The target was autophagy-related protein 8 C (Atg8C) from Monocercomonoides exilis.

Target sequence: MGKESAFKSKMSFEARKNEVDKIRRKYPDRIPIICEKSEKSAIPEMSQKKFLVQESITVGEFLTIIRKNIKLNASESIFLFVDNTIPSTGSPLSVVYEDYKSKHPKDDGFLYLTYAGEATFGNL

Starting nanobody, numbered sequentially along its chain: QVQLQESGGGLVQAGGSLRLSCATSTHLSRRMVYAWFRQAPGKEREFVAVLDLKVDSTDYANSVKNRFTISRDNAKNTVYLQMNSLKPEDTAVYYCAATGVTGPEYRPENFLNWGQGTQVTVSS

Predicted complex (target, then binder):
């Protein structure tokens, strides 16, 4: 959870910032998201990590997308993390995004999320 | 939660045309992406066409380019798929879908709302 995003390791800050600026100009009401599996979690990794999300989509709705993209045992839960904190499932991602930007004012403008399975949550 | 209902499927001879309709329970939203997918027996659901109302853009699977056209009628809250020059390999159940979440590809897993589908059968 405290390690730098694999996406950030592969793209320069300028390239990431330029991408966000272009996206936000074309789609000002959508949230650019990087969503990656926690390194500690054994659940499957999604093939895609970049998402563009309409502002009213909730954390819970986004988790539904993640579930559809990976296989889990029926009893397993998925949790979403922002800065090692679990946001409310009822929260719009726009609220999560604005809070994230206020805490990371010099970052590239992506919202960075991590997902993890139930076993990782129990070992926090 | 938007509800989607397809209509207009049926039996048609190769080389013929068919127009599918997707009625939505709400106004067509500039915050949503609307798409058609199809599923042939024994195959996975595949992308056919997409309409992004925010930027008024369309895109198509290579197999249907220049034969199929996605469009809409805002007054009727309806999305259309005009299918021309139909081939036996176009035989499938066609689904209308909508989402506020997209990625680099139009994956079925990223669509939150689905119709029940309409059968299209193209005889040789």
């Amino acid at each position: 959870m405290g390690k730098e995003s694999a996406f950030k390791s592969k793209m320069s800050f300028e390239a990431r910032k330029n991408e966000v600026d272009k996206i936000r100009r074309k789609y000002p009401d959508r949230i650019p998201i990087i969503c990656e599996k926690s390194e500690k979690s054994a659940i499957p990794e999604m093939s895609q990590k970049k998402f563009l999300v309409q502002e009213s989509i909730t954390v819970g709705e986004f988790l539904t997308i993640i579930r559809k993209n990976i296989k889990l045992n029926a009893s397993e839960s998925i949790f979403l993390f922002v800065d090692n904190t679990i946001p409310s499932t009822g929260s719009p991602l726009s609220v999560v995004y604005e809070d994230y930007k206020s805490k990371h004012p010099k970052d590239d403008g992506f919202l960075y999320l991590t997902y993890a399975g139930e076993a990782t949550f129990g070992n926090l | 939660q938007v509800q989607l209902q397809e209509s207009g499927g049926g039996l048609v001879q190769a080389g013929g045309s068919l127009r599918l309709s997707c009625a939505t329970s709400t106004h067509l939203s500039r915050r949503m992406v609307y798409a058609w997918f199809r599923q042939a027996p024994g195959k996975e659901r595949e992308f056919v066409a997409v309409l992004d109302l925010k930027v008024d853009s369309t895109d198509y699977a290579n197999s249907v380019k220049n034969r199929f056209t996605i469009s809409r009628d805002n007054a009727k809250n309806t999305v259309y798929l005009q299918m021309n020059s139909l081939k036996p390999e176009d035989t499938a159940v066609y689904y209308c879908a909508a989402t506020g979440v997209t990625g680099p590809e139009y994956r079925p897993e990223n669509f939150l709302n689905w119709g029940q589908g309409t059968q299209v059968t193209v005889s040789s």

All structures and effects on binding described here came from computational prediction, not from laboratory measurement.

The first mutant changed the nanobody's CDR3, with T to L at position 102 and P to Y at position 104. T102 had formed a backbone hydrogen bond with target L52, and P104 had rested against target Q48. The pair was predicted to diminish binding sharply, so the starting sequence remained the working design. L102 kept the backbone bond and Y104 lay against target I23, K50 and L52, contacts that did not explain the loss.

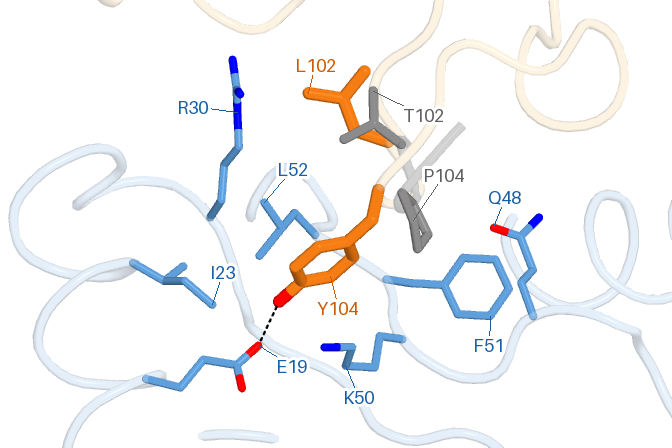
T to L at position 102 and P to Y at position 104, with old side chains gray, new ones orange, and target residues including I23, Q48, K50 and L52 blue. The close-ups each come from a single predicted structure, whose polar contacts are dashed; a bond that most other predictions lack is treated as absent in the text.

The next mutant combined R to Y at position 31 in CDR1 with K to T at position 54 in CDR2. R31 had touched target Q54 and formed a salt bridge with E55, while K54 had leaned on target D29. It scored above the starting sequence and became the working design. Y31 only grazed target Q54, but binder R30 and M32 gained backbone hydrogen bonds to that residue. T54 met target Y27 and hydrogen-bonded to target R30. A better-seated CDR1 may have contributed, though neither substitution was isolated.

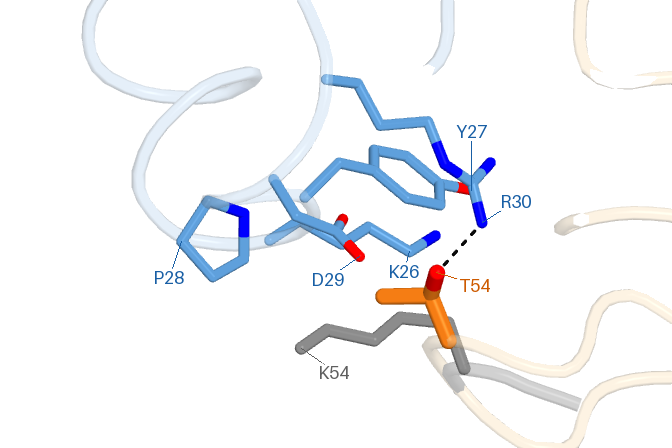
K to T at position 54, beside target Y27, D29 and R30.

In CDR3, V to M at position 101 was paired with N to R at position 110. V101 had sat among the hydrophobic target residues F51, V53, I57, F62 and I65, and N110 had hydrogen-bonded to target N69. The combination was predicted to be very harmful and was dropped. The nanobody could not be placed reliably, perhaps because extra bulk or charge suited this nonpolar patch poorly.

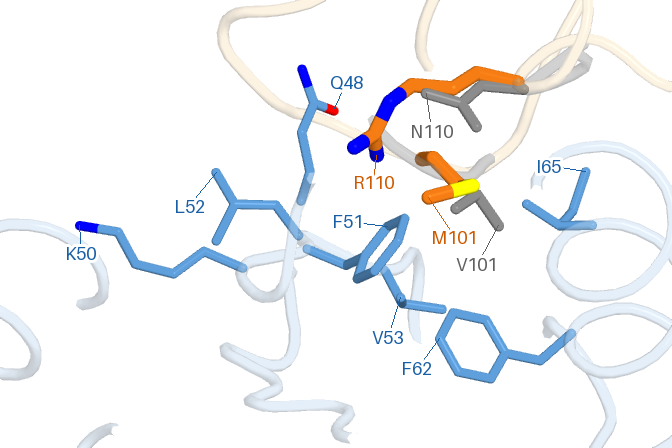
V to M at position 101 and N to R at position 110, overlaid on the earlier pose near target F51, V53, F62 and I65.

Another CDR3 mutant carried E to R at position 109 and L to I at position 112. E109 had contacted target K68 and N69 and formed a salt bridge with K71, and L112 had touched target I65. It scored far below the working design. Both new side chains kept the packing contacts, but the salt bridge vanished. An arginine beside two target lysines was plausibly repelled, although the isoleucine may also have mattered.

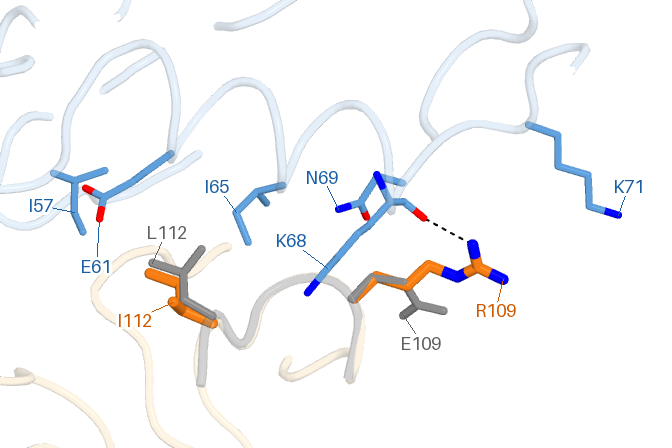
E to R at position 109 and L to I at position 112, with target I65, K68, N69 and K71.

A single substitution, N to M at position 110, replaced the asparagine that hydrogen-bonded to target N69. It was expected to enhance affinity and was carried forward. M110 settled against target F51 and I65, suggesting that covering nonpolar surface was worth more than the old bond. Binder T102 and E109 also gained hydrogen bonds to target L52 and N69, respectively, while V101 lost contact with target I57.

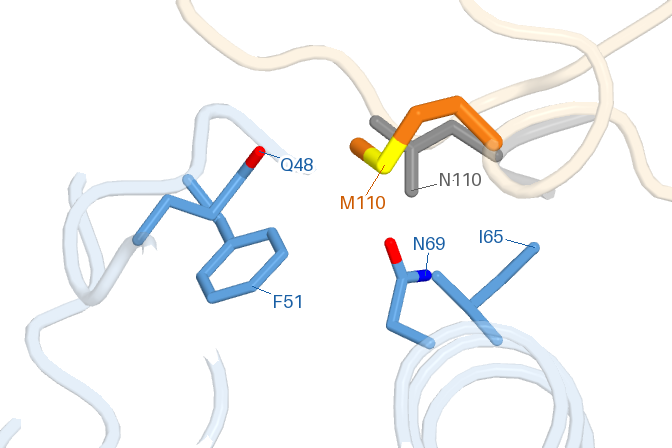
N to M at position 110, near target F51, I65 and N69.

Y to R at position 31 was then tried with L to F at position 112. Y31 had brushed target Q54, I57 and E61, and L112 had rested on target E61 and I65. Together they were predicted to diminish binding greatly, and neither was kept. No dependable pose emerged to show which was responsible.

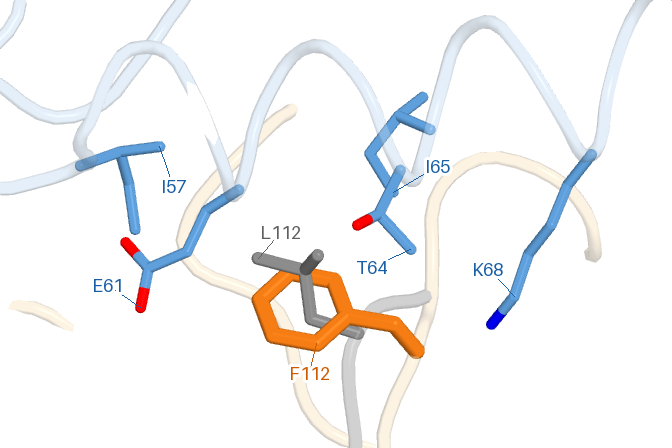
L to F at position 112, near target I57, E61 and I65.

The following mutant joined Y to L at position 31 with G to N at position 100. Y31 had made only light contact with the target, whereas G100 in CDR3 had paired backbone to backbone with target Q54. This mutant scored far below the working design, and its placement was uncertain. A side chain at position 100 may have disturbed the pairing, but losing the tyrosine could equally have been responsible.

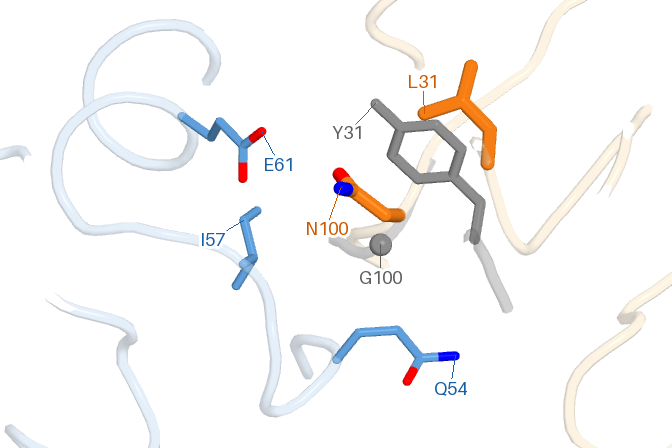
Y to L at position 31 and G to N at position 100, with target Q54, I57 and E61.

Two aromatic residues were enlarged next, by Y to W at position 31 and F to W at position 111. Y31 had skimmed target Q54, I57 and E61, and the backbone of F111 had hydrogen-bonded to target K68. The substitutions were expected to reduce affinity severely and were discarded. With no trustworthy model of the complex, crowding by the larger rings remained a guess.

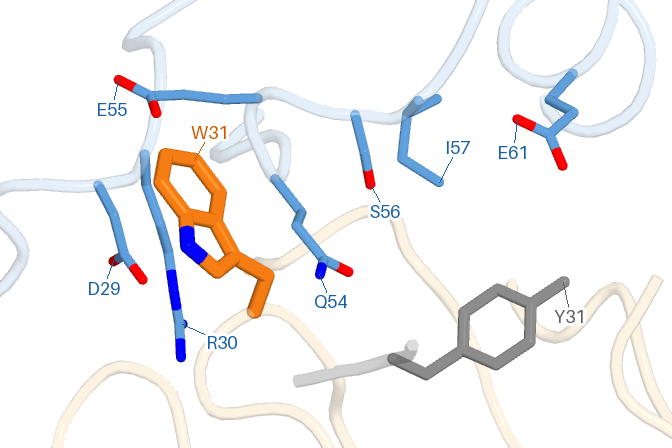
Y to W at position 31, overlaid on the earlier pose beside target Q54, E55, I57 and E61.

M to D at position 32 came together with G to N at position 100. M32 in CDR1 had touched target R30, V53 and Q54, and the backbones of both M32 and G100 had bonded to target Q54. The pair was predicted to be strongly harmful, leaving the working design unchanged. No reliable pose was found, possibly because two residues holding the same target glutamine changed at once.

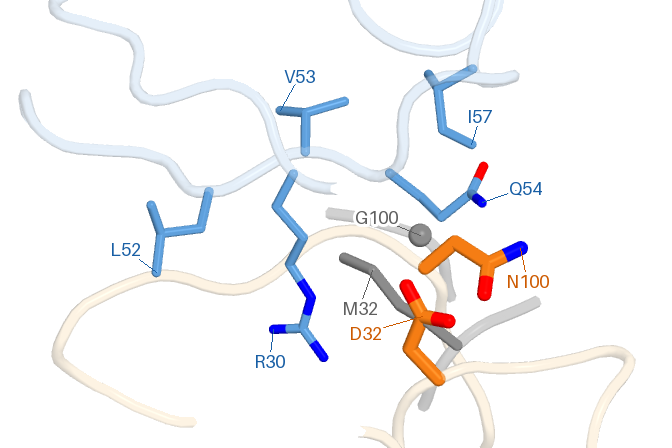
M to D at position 32 and G to N at position 100, around target R30, V53 and Q54.

Two CDR3 glycines were replaced through G to R at position 100 and G to S at position 103. G100 had bonded to the backbone of target Q54, and G103 had lightly touched target Q48 and K50. The mutant scored below the working design. R100 kept the backbone bond and added contacts with target Q54 and I57 and a salt bridge with E61, while S103 hydrogen-bonded to target Q48. However, binder M32 lost its bond to target Q54, and V55 left target K26. Those losses, or reduced loop flexibility, may have outweighed the gains.

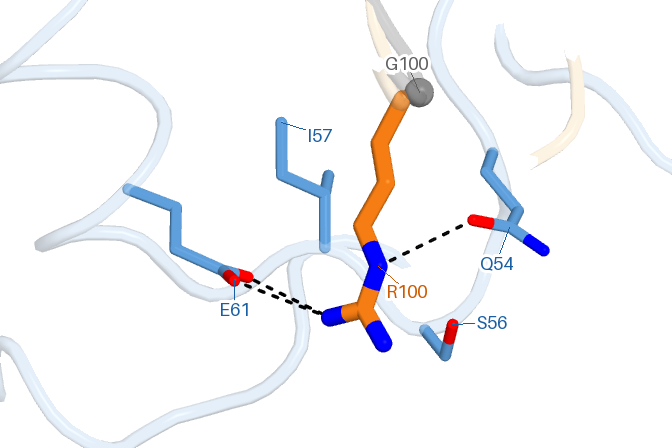
G to R at position 100, beside target Q54, I57 and E61.

V to M at position 101 was next combined with L to F at position 112. V101 had nestled against target V53, F62 and I65, and L112 against target E61 and I65. These changes were expected to reduce affinity substantially and were not retained. M101 additionally reached target F51, and F112 traded target E61 for I57. Binder T102 and R107 lost hydrogen bonds to target L52 and Q48, respectively, suggesting that the added bulk displaced CDR3.

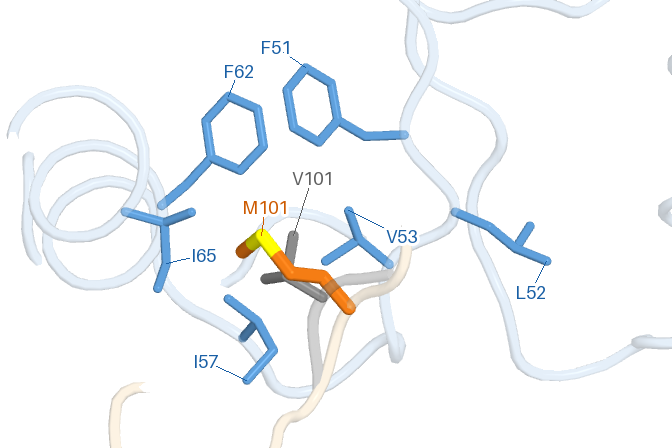
V to M at position 101, among target F51, V53, F62 and I65.

Another mutant paired M to D at position 32 with V to G at position 101. M32 had lain against target R30, V53 and Q54, and V101 against target V53, F62 and I65. It scored far below the working design and could not be positioned with confidence. Removing the valine side chain probably left the hydrophobic patch unfilled, though the aspartate's share was unknown.

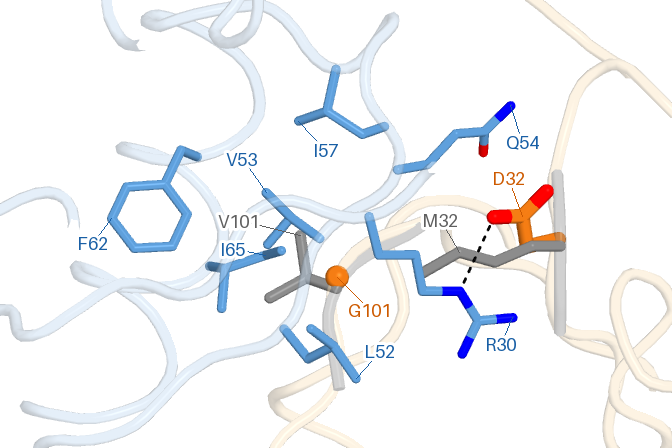
M to D at position 32 and V to G at position 101, with target R30, V53, F62 and I65.

Y to R at position 31 was then made alone, replacing the ring that grazed target Q54, I57 and E61. Predicted to be very harmful, it was set aside. R31 formed salt bridges with target D29 and E55, but binder S29 and R30 lost their backbone bonds to target Q54, and binder R30 lost its salt bridge with target E61. The tyrosine thus seemed to matter through how it positioned CDR1.

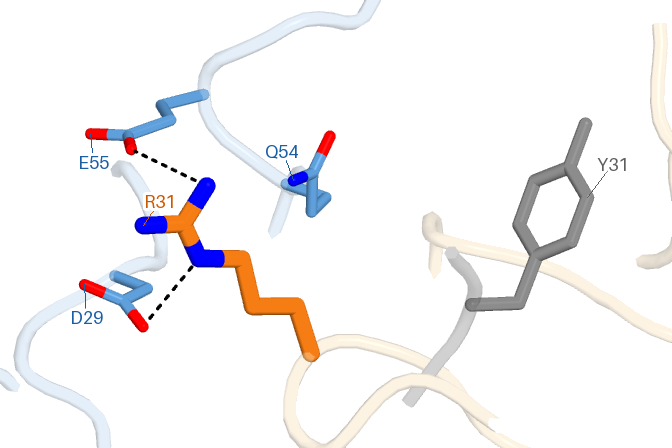
Y to R at position 31, with the old binder overlaid on the new pose near target D29, Q54 and E55.

Y to M at position 31 accompanied T to I at position 102. Y31 had touched the target only lightly, while T102 had held the backbone of target L52 through both its own backbone and its hydroxyl. The mutant was predicted to diminish binding markedly and was dropped. M31 contacted target I57, and I102 kept only the backbone pairing. The missing hydroxyl, the missing ring or both could account for the result.

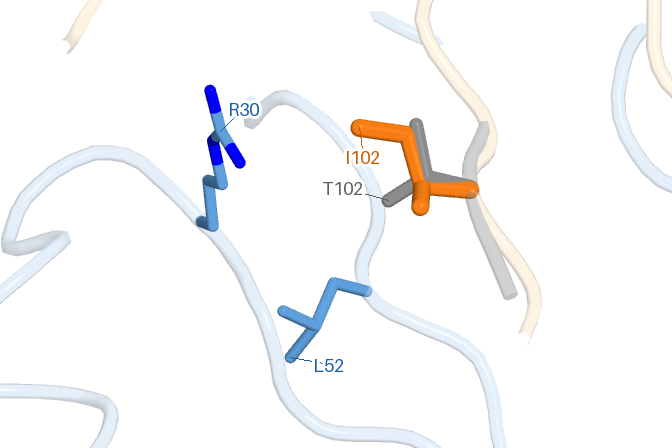
T to I at position 102, beside target R30 and L52.

M to D at position 32 was also combined with T to K at position 54. M32 had contacted target R30, V53 and Q54, and T54 had hydrogen-bonded to target R30. This mutant was predicted to boost binding and became the working design. D32 formed a salt bridge with target R30 and kept the backbone bond to target Q54, while K54 formed a salt bridge with target D29. Matching these adjacent charges probably outweighed the contacts lost by binder S29 and V55. The earlier losses with D32 may therefore have reflected its companion substitutions or the absence of K54.

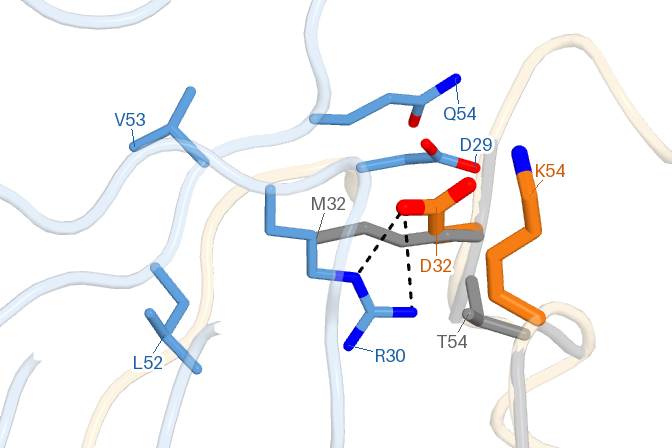
M to D at position 32 and T to K at position 54, near target D29, R30 and Q54.

Histidines were introduced by Y to H at position 31 and K to H at position 54. Y31 had brushed target Q54, I57 and E61, and K54 had paired with target D29. The result scored far below the new working design. H31 scarcely reached target Q54, and H54, probably mostly uncharged, touched target D29 without a salt bridge. Binder R30 and D32 also lost their respective bonds to target E61 and Q54, so both loops may have loosened.

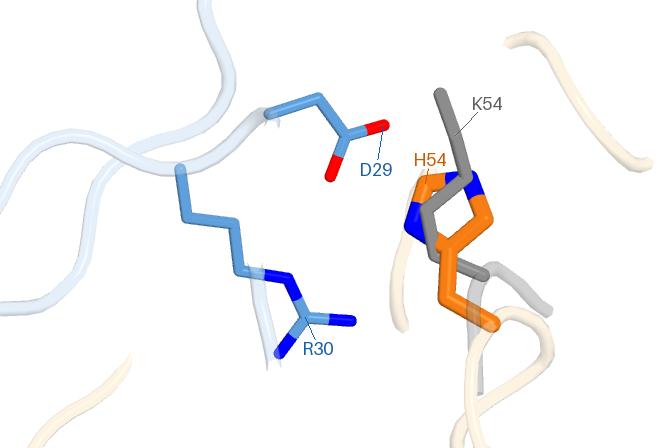
K to H at position 54, beside target D29 and R30.

A further mutant carried Y to F at position 31 and L to Y at position 112. Y31 had skimmed target Q54, I57 and E61, and L112 had leaned on target E61 and I65. The pair was expected to reduce affinity and was not adopted. F31 grazed only target Q54, and Y112 retained only target I65. Either the lost hydroxyl at position 31 or a poorer fit at position 112 might explain this.

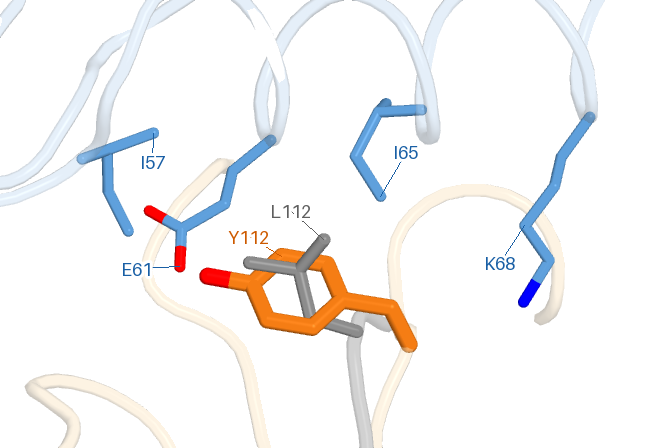
L to Y at position 112, near target E61, I65 and K68.

The best design overall carried R to Y at position 31, M to D at position 32 and N to M at position 110, with position 54 back at its original lysine. It scored far above the starting nanobody, and its interface was predicted with confidence.

Final sequence: QVQLQESGGGLVQAGGSLRLSCATSTHLSRYDVYAWFRQAPGKEREFVAVLDLKVDSTDYANSVKNRFTISRDNAKNTVYLQMNSLKPEDTAVYYCAATGVTGPEYRPEMFLNWGQGTQVTVSS

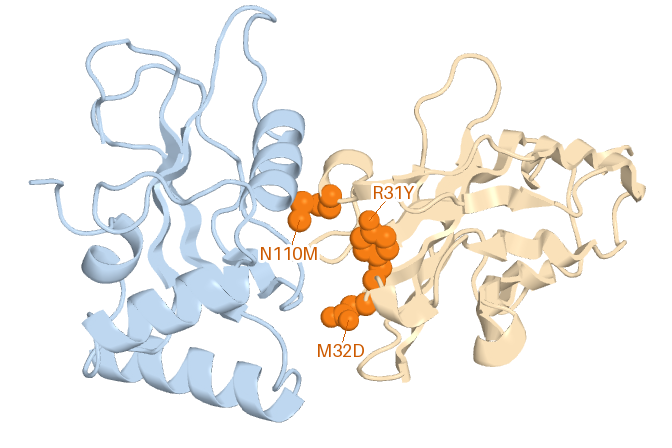
The whole final complex, with the target pale blue, the binder pale orange and side chains that differ from the start as orange spheres.

The predictions favored a binder whose G100 and T102 paired with the backbone of target Q54 and L52, with a compact V101 against target V53, F62 and I65. Nonpolar M110 and L112 extended that cover over target F51 and I65, and E109 suited the lysine-bearing edge near target K68. They also favored complementary charges: binder D32 and D52 for target R30, binder K54 for target D29, and binder R30 for target E61. Tyrosine was preferred at position 31 despite its light contact.

The clearest thing to avoid was arginine at position 31. Replacing G100, V101 or T102, reversing the charge at position 109, or putting an aromatic ring at position 112 also scored below the working design, though only in paired substitutions. New contacts, even salt bridges, often failed to improve predicted binding when existing hydrogen bonds to target L52 or Q54 were lost.